Q: What is the starting design, and how does it sit on its target?

A: It is an antibody Fv against a histidine kinase from Oscillospiraceae, possibly just one domain of that protein.

Target: MDTAIKDGDFQTNGSGLPVRISGAQELLQRVMFRLTVKKGSFFYDQQLGSRLYTLKGSYGNREALSETAMQMVREALKPMAEVTPLGVRAGMTGPDQLSLTVSLLADRKQMELEVLI

Starting Fv: VH: EVQLQESGPSLVKPSQTLSLTCSVTGDSIILSSNSWIRKFPGNKLEYMGYIGSLGSTSYHPSLKSRISITRDTSKNQYYLQLNSVTTEDTATYYCARLTEEYWGQGTSVTVSS VL: DIVLTQSPATLSVTPGDSVSLSCRASQSVLNELHWYQQKSHESPRLLIKYATQSSSGIPSRFSGSGSGTDFTLSINSVETEDFGMYFCQQNLFRPHTFGGGTKLEIK

Nothing here has been made or measured, so all structures and binding effects are predictions. Numbering is sequential along each chain.

Heavy-chain I30 and L54 lie against a helical patch, around target Q25 and L28, while heavy-chain L31 pairs backbone to backbone with target strand residue E112. Light-chain L92 and R94 bond to the backbone of target M92 on another strand, and R94 also forms a salt bridge with target E114.

Q: Heavy-chain S53 hydrogen-bonds through its backbone to target Q25, and also bonds to the backbone of target E112. What does S53W do?

A: It is predicted to destabilize the complex, and the starting design remains the current lead. No reliable pose emerges, so the new contacts are unknown. Serine probably sits too close to the target for a bulky indole to fit.

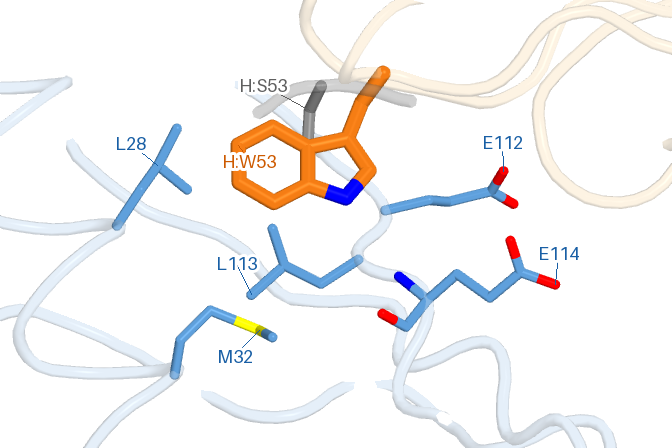
Heavy-chain S53W near target L28, M32 and E112 to E114, with the old side chain gray, the new one orange and target residues blue. The close-ups each come from a single predicted structure, whose polar contacts are dashed; the description keeps to bonds found in a majority of the models.

Q: Heavy-chain S32 rests against target E112. What about S32T?

A: Predicted affinity rises, and this variant becomes the current lead. Threonine hydrogen-bonds to E112, and the pose shifts: heavy-chain I30 reaches target A24, while heavy-chain E100 loses a salt bridge to target R89 and light-chain E32 loses a hydrogen bond to target S66. The branched side chain may seat the loop better, though the shift makes the cause hard to isolate.

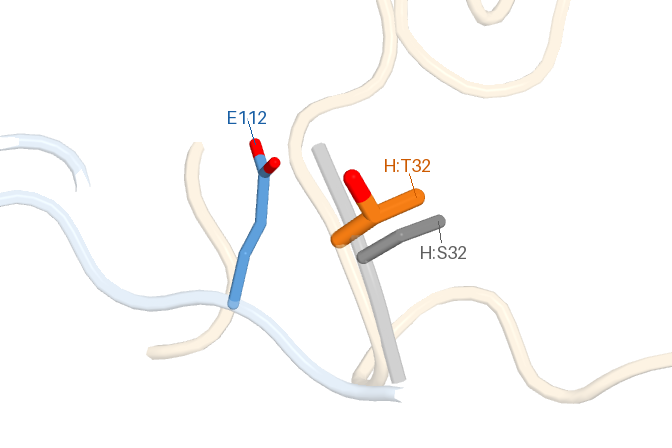
Heavy-chain S32T beside target E112.

Q: Heavy-chain L31 touches target M111, and light-chain Y50 now lies against target R89 and hydrogen-bonds to it. How does heavy-chain L31Y + light-chain Y50M fare?

A: Predicted binding is about the same, so neither is kept. The new tyrosine retains M111 and the backbone bond to target E112, and adds target A24 and K109. The methionine has no lasting contact, though light-chain E32 now meets R89. Gains and losses may cancel.

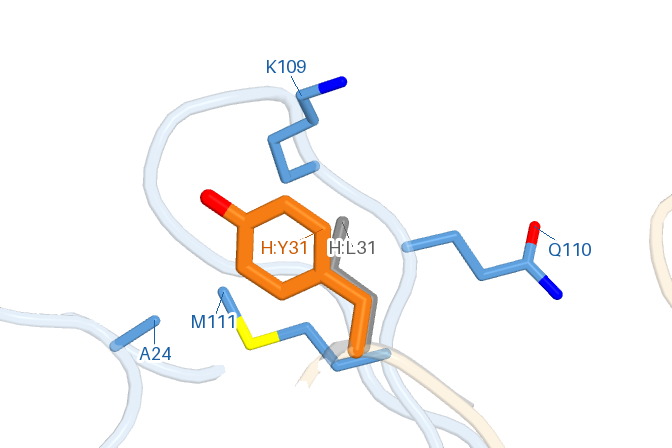
Heavy-chain L31Y among target A24, K109, Q110 and M111.

Q: Heavy-chain L54 nestles against target L28, Q29 and M32. What happens with L54M?

A: The predicted effect is neutral, and leucine stays. Methionine touches the same residues, suggesting that either nonpolar side chain can cover this mostly greasy helical surface.

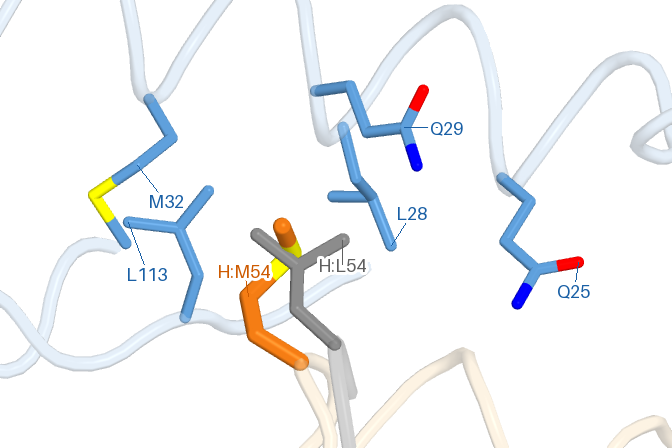
Heavy-chain L54M with target Q25, L28, Q29, M32 and L113.

Q: Heavy-chain I30 contacts target I21, A24 and Q25. And I30L?

A: Predicted affinity holds level, and the current lead stands. Leucine gives up I21 and A24 but keeps Q25, adding a backbone hydrogen bond to it. The pose shifts, so that heavy-chain S53 also bonds to Q25, light-chain E32 bonds to target S66, and light-chain N91 meets target R89. These may offset the lost nonpolar contact.

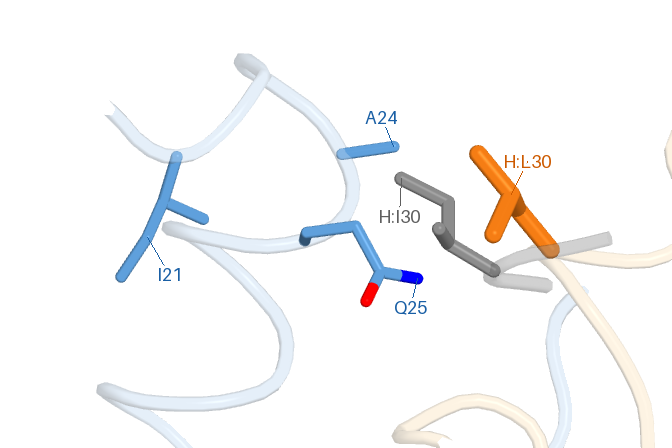
Heavy-chain I30L next to target I21, A24 and Q25.

Q: Heavy-chain E100 has no stable contact now, and light-chain L30 leans on target R62. What comes of heavy-chain E100L + light-chain L30S?

A: The variant is expected to bind about as well, and is set aside. The new leucine finds no steady partner, the serine only grazes target E63, and light-chain L92 gains target G91. Neither replaced side chain appears essential.

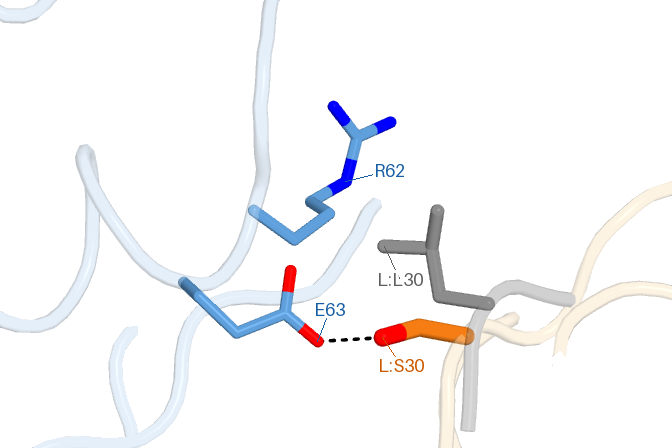
Light-chain L30S near target R62 and E63.

Q: Heavy-chain T32 hydrogen-bonds to target E112, which heavy-chain T99 just brushes. What does T32H + T99H do?

A: Little changes in predicted affinity, and both threonines stay. Histidine 32 only skims target Q110, M111 and E112, histidine 99 skims E112, and heavy-chain I30 loses target A24. The contacts do not explain why these losses cost so little, but the threonine's hydrogen bond seems dispensable in this combination.

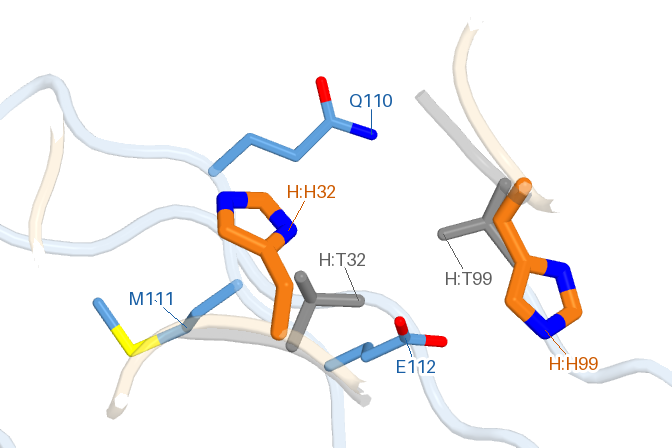
Heavy-chain T32H + T99H with target Q110, M111 and E112.

Q: Light-chain N91 makes only glancing contact with target R89. What about N91S?

A: It is predicted to leave stability much as it was, and is not adopted here. Serine has no consistent target contact, and asparagine probably had little to lose.

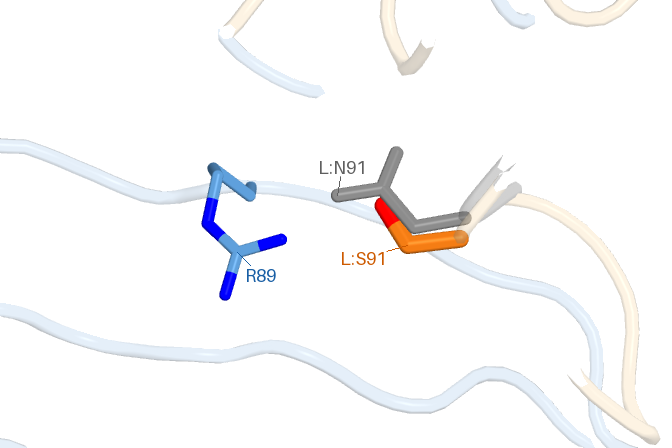
Light-chain N91S near target R89.

Q: Light-chain L92 touches target R62 and shares a backbone hydrogen bond with target M92. How does L92F fare?

A: It is expected to be a stronger binder and takes over as the current lead. Phenylalanine keeps those contacts and spreads across target A90, G91 and M92. Alanine and glycine leave the strand's surface exposed, which likely suits a broad, flat ring.

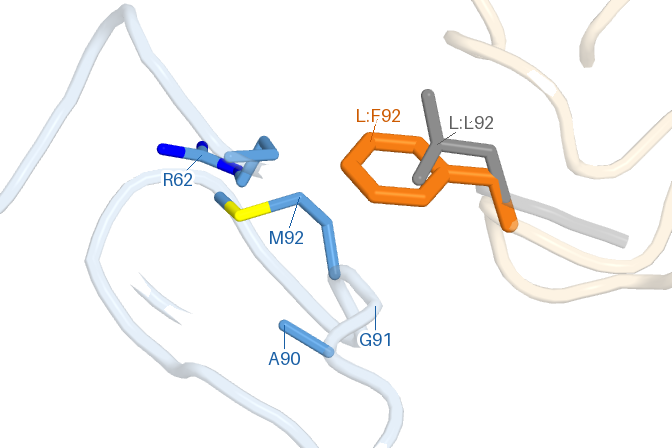
Light-chain L92F with target R62, A90, G91 and M92.

Q: With light-chain F92 covering that stretch and target R62, what does F92M do?

A: The predicted effect is negative, so phenylalanine stays. Methionine retains the backbone bond to target M92 but otherwise rests only against target G91, and heavy-chain I30 loses target A24. A slender, flexible chain apparently cannot cover what the ring does.

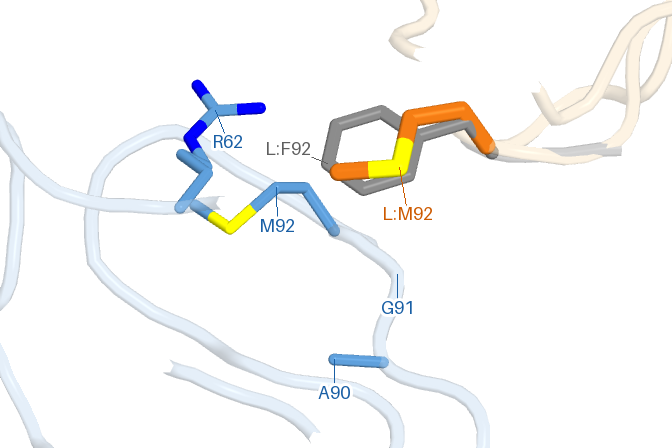
Light-chain F92M with target R62, A90, G91 and M92.

Q: Light-chain L30 still sits against target R62. What happens with L30V?

A: Predicted binding hardly moves, and leucine is retained. Valine touches both target R62 and E63. Together with the earlier serine variant, this suggests a position that tolerates smaller side chains.

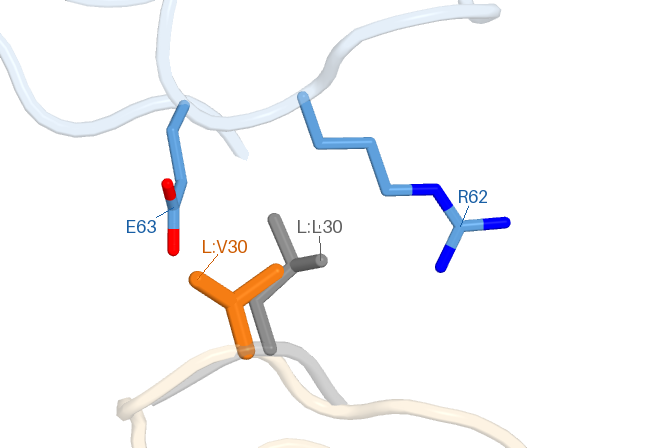
Light-chain L30V beside target R62 and E63.

Q: Heavy-chain S53 hydrogen-bonds to the backbone of target E112 in the current lead. What about S53R?

A: Predicted affinity falls sharply, and the variant is dropped. Arginine loses that bond and presses against target L28 and L113. The pose shifts, costing heavy-chain T32 its bond to E112 and heavy-chain L54 its contact with target M32, although light-chain E32 gains target R89. As with tryptophan, size is the likely problem, here compounded by placing a charge among leucines.

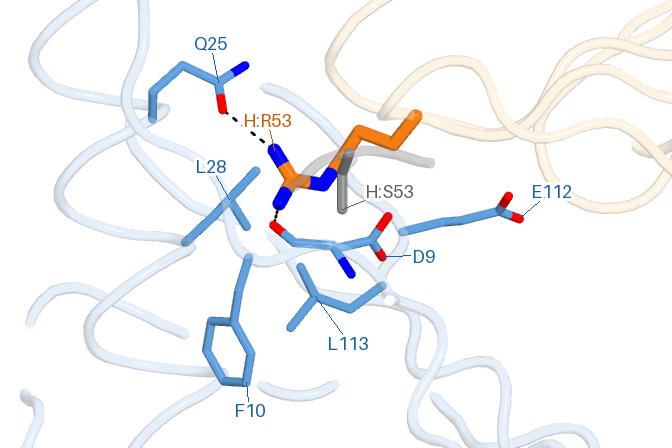
Heavy-chain S53R amid target D9, F10, Q25, L28, E112 and L113.

Q: Heavy-chain S28 lightly touches target L17 and I21, as light-chain N91 does target R89. What comes of heavy-chain S28L + light-chain N91D?

A: There is no clear predicted effect, so neither is carried forward. Leucine meets target V19 and aspartate forms a salt bridge with R89, while heavy-chain I30 loses target A24. That loss may offset the gains, or the salt bridge may barely repay the cost of pulling its charges out of water.

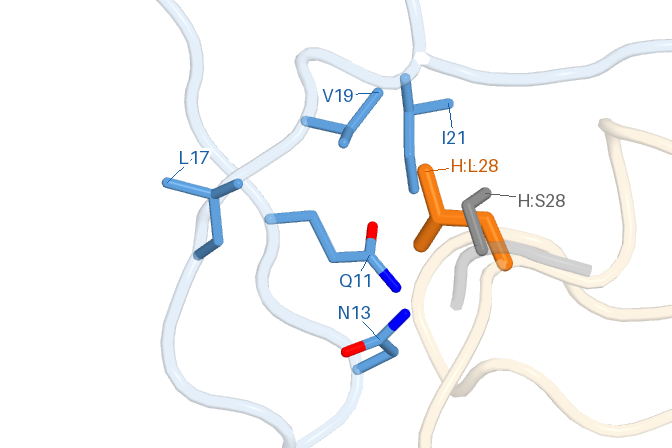
Heavy-chain S28L with target Q11, N13, L17, V19 and I21.

Q: And light-chain N91E, at that same marginal contact with target R89?

A: It is expected to be neither a stronger nor a weaker binder, leaving the current lead in place. Glutamate only brushes R89 and forms no salt bridge. A nearby opposite charge does not seem to be enough.

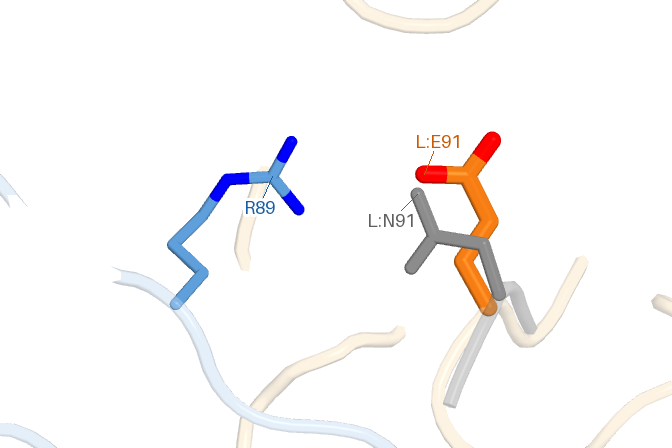
Light-chain N91E near target R89.

Q: Heavy-chain S58 has no persistent target contact, and light-chain N91 still grazes target R89. How does heavy-chain S58H + light-chain N91S fare?

A: The pair is predicted to stabilize the complex, and both enter the current lead. Histidine has no persistent contact either, serine still grazes R89, and heavy-chain T32 now rests against target E112 besides bonding to it. These contacts leave the gain largely unexplained. N91S alone was neutral on an earlier lead, which hints at S58H or the combination, but S58H is never tried alone.

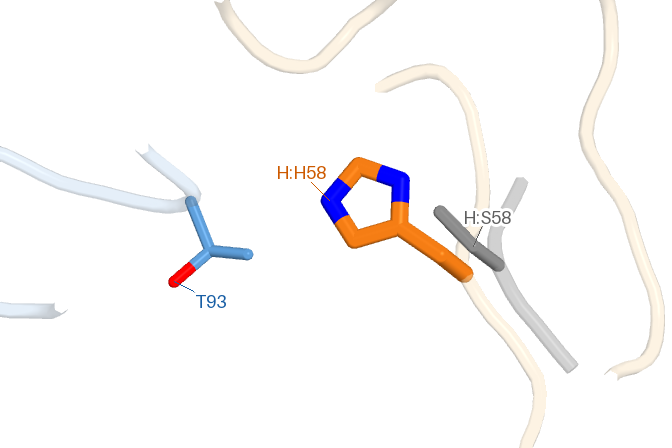
Heavy-chain S58H with target T93.

Q: Light-chain F93 lies against target M92. What does F93N do?

A: The variant is predicted to bind worse and is not kept. Asparagine still touches M92 and adds hydrogen bonds to its backbone and to target R62. However, light-chain F92 loses target A90 and G91, and light-chain S28 loses a backbone bond to R62. The ring at 93 may help hold its neighbor in place, a role the new polar bonds apparently cannot make up for.

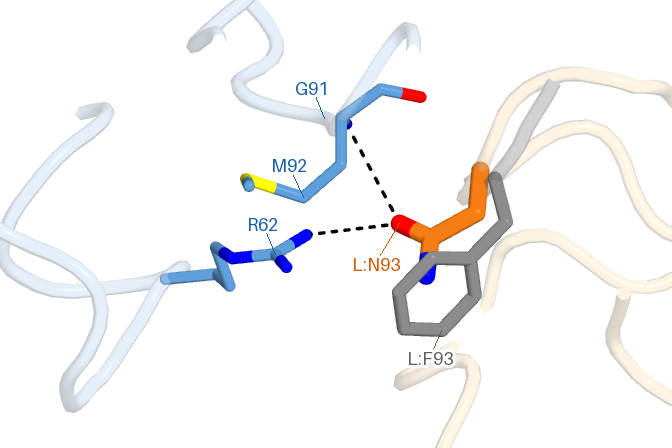
Light-chain F93N with target R62, G91 and M92.

Q: Light-chain F92 covers target R62 and A90 to M92. Light-chain R94 touches target T93, hydrogen-bonds to target S99 and forms a salt bridge with target E114. What about F92I + R94W?

A: The predicted effect is strongly negative, and both are discarded. Each keeps its backbone bond to target M92, but beyond that isoleucine touches only R62 and tryptophan only T93. Light-chain S28 also loses its bond to R62. Losing both the ring's coverage and the arginine's polar links is the probable cause, though their shares cannot be separated.

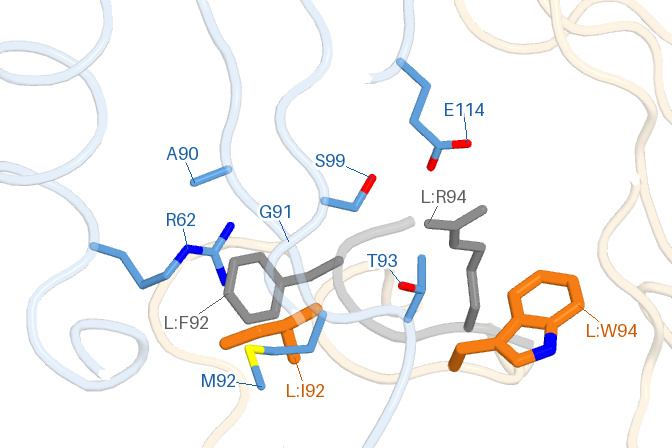
Light-chain F92I + R94W with target R62, A90 to T93, S99 and E114.

Q: Which design comes out best overall?

A: The one carrying heavy-chain S32T + S58H and light-chain N91S + L92F. It is predicted to bind far better than the starting design, with a confidently modelled interface.

Final Fv: VH: EVQLQESGPSLVKPSQTLSLTCSVTGDSIILTSNSWIRKFPGNKLEYMGYIGSLGSTHYHPSLKSRISITRDTSKNQYYLQLNSVTTEDTATYYCARLTEEYWGQGTSVTVSS VL: DIVLTQSPATLSVTPGDSVSLSCRASQSVLNELHWYQQKSHESPRLLIKYATQSSSGIPSRFSGSGSGTDFTLSINSVETEDFGMYFCQQSFFRPHTFGGGTKLEIK

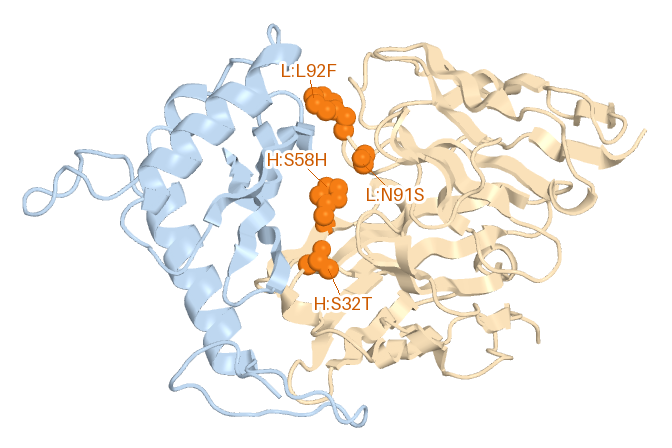
The whole final complex, with the target pale blue, the binder pale orange and side chains that differ from the start as orange spheres.

Q: So what does this target want from a binder?

A: The predictions favor backbone pairing with its strands, from heavy-chain L31 to target E112 and from light-chain F92 and R94 to target M92, backed by well-fitted side chains. On the light chain, that means a flat aromatic ring at 92 over target A90 and G91, phenylalanine at 93 and probably arginine at 94, reaching target S99 and E114. On the heavy chain, they favor threonine over serine at 32, a small serine at 53, and leucine or methionine at 54 against the helix. Heavy-chain H58 with light-chain S91 is also favored, for unclear reasons.

Position 30 on either chain tolerates some change, and acidic residues at light-chain 91 facing target R89 bring no clear predicted gain. The predictions argue against bulk at heavy-chain 53, against giving up the rings at light-chain 92 and 93, and against assuming that an extra hydrogen bond or salt bridge makes a better design.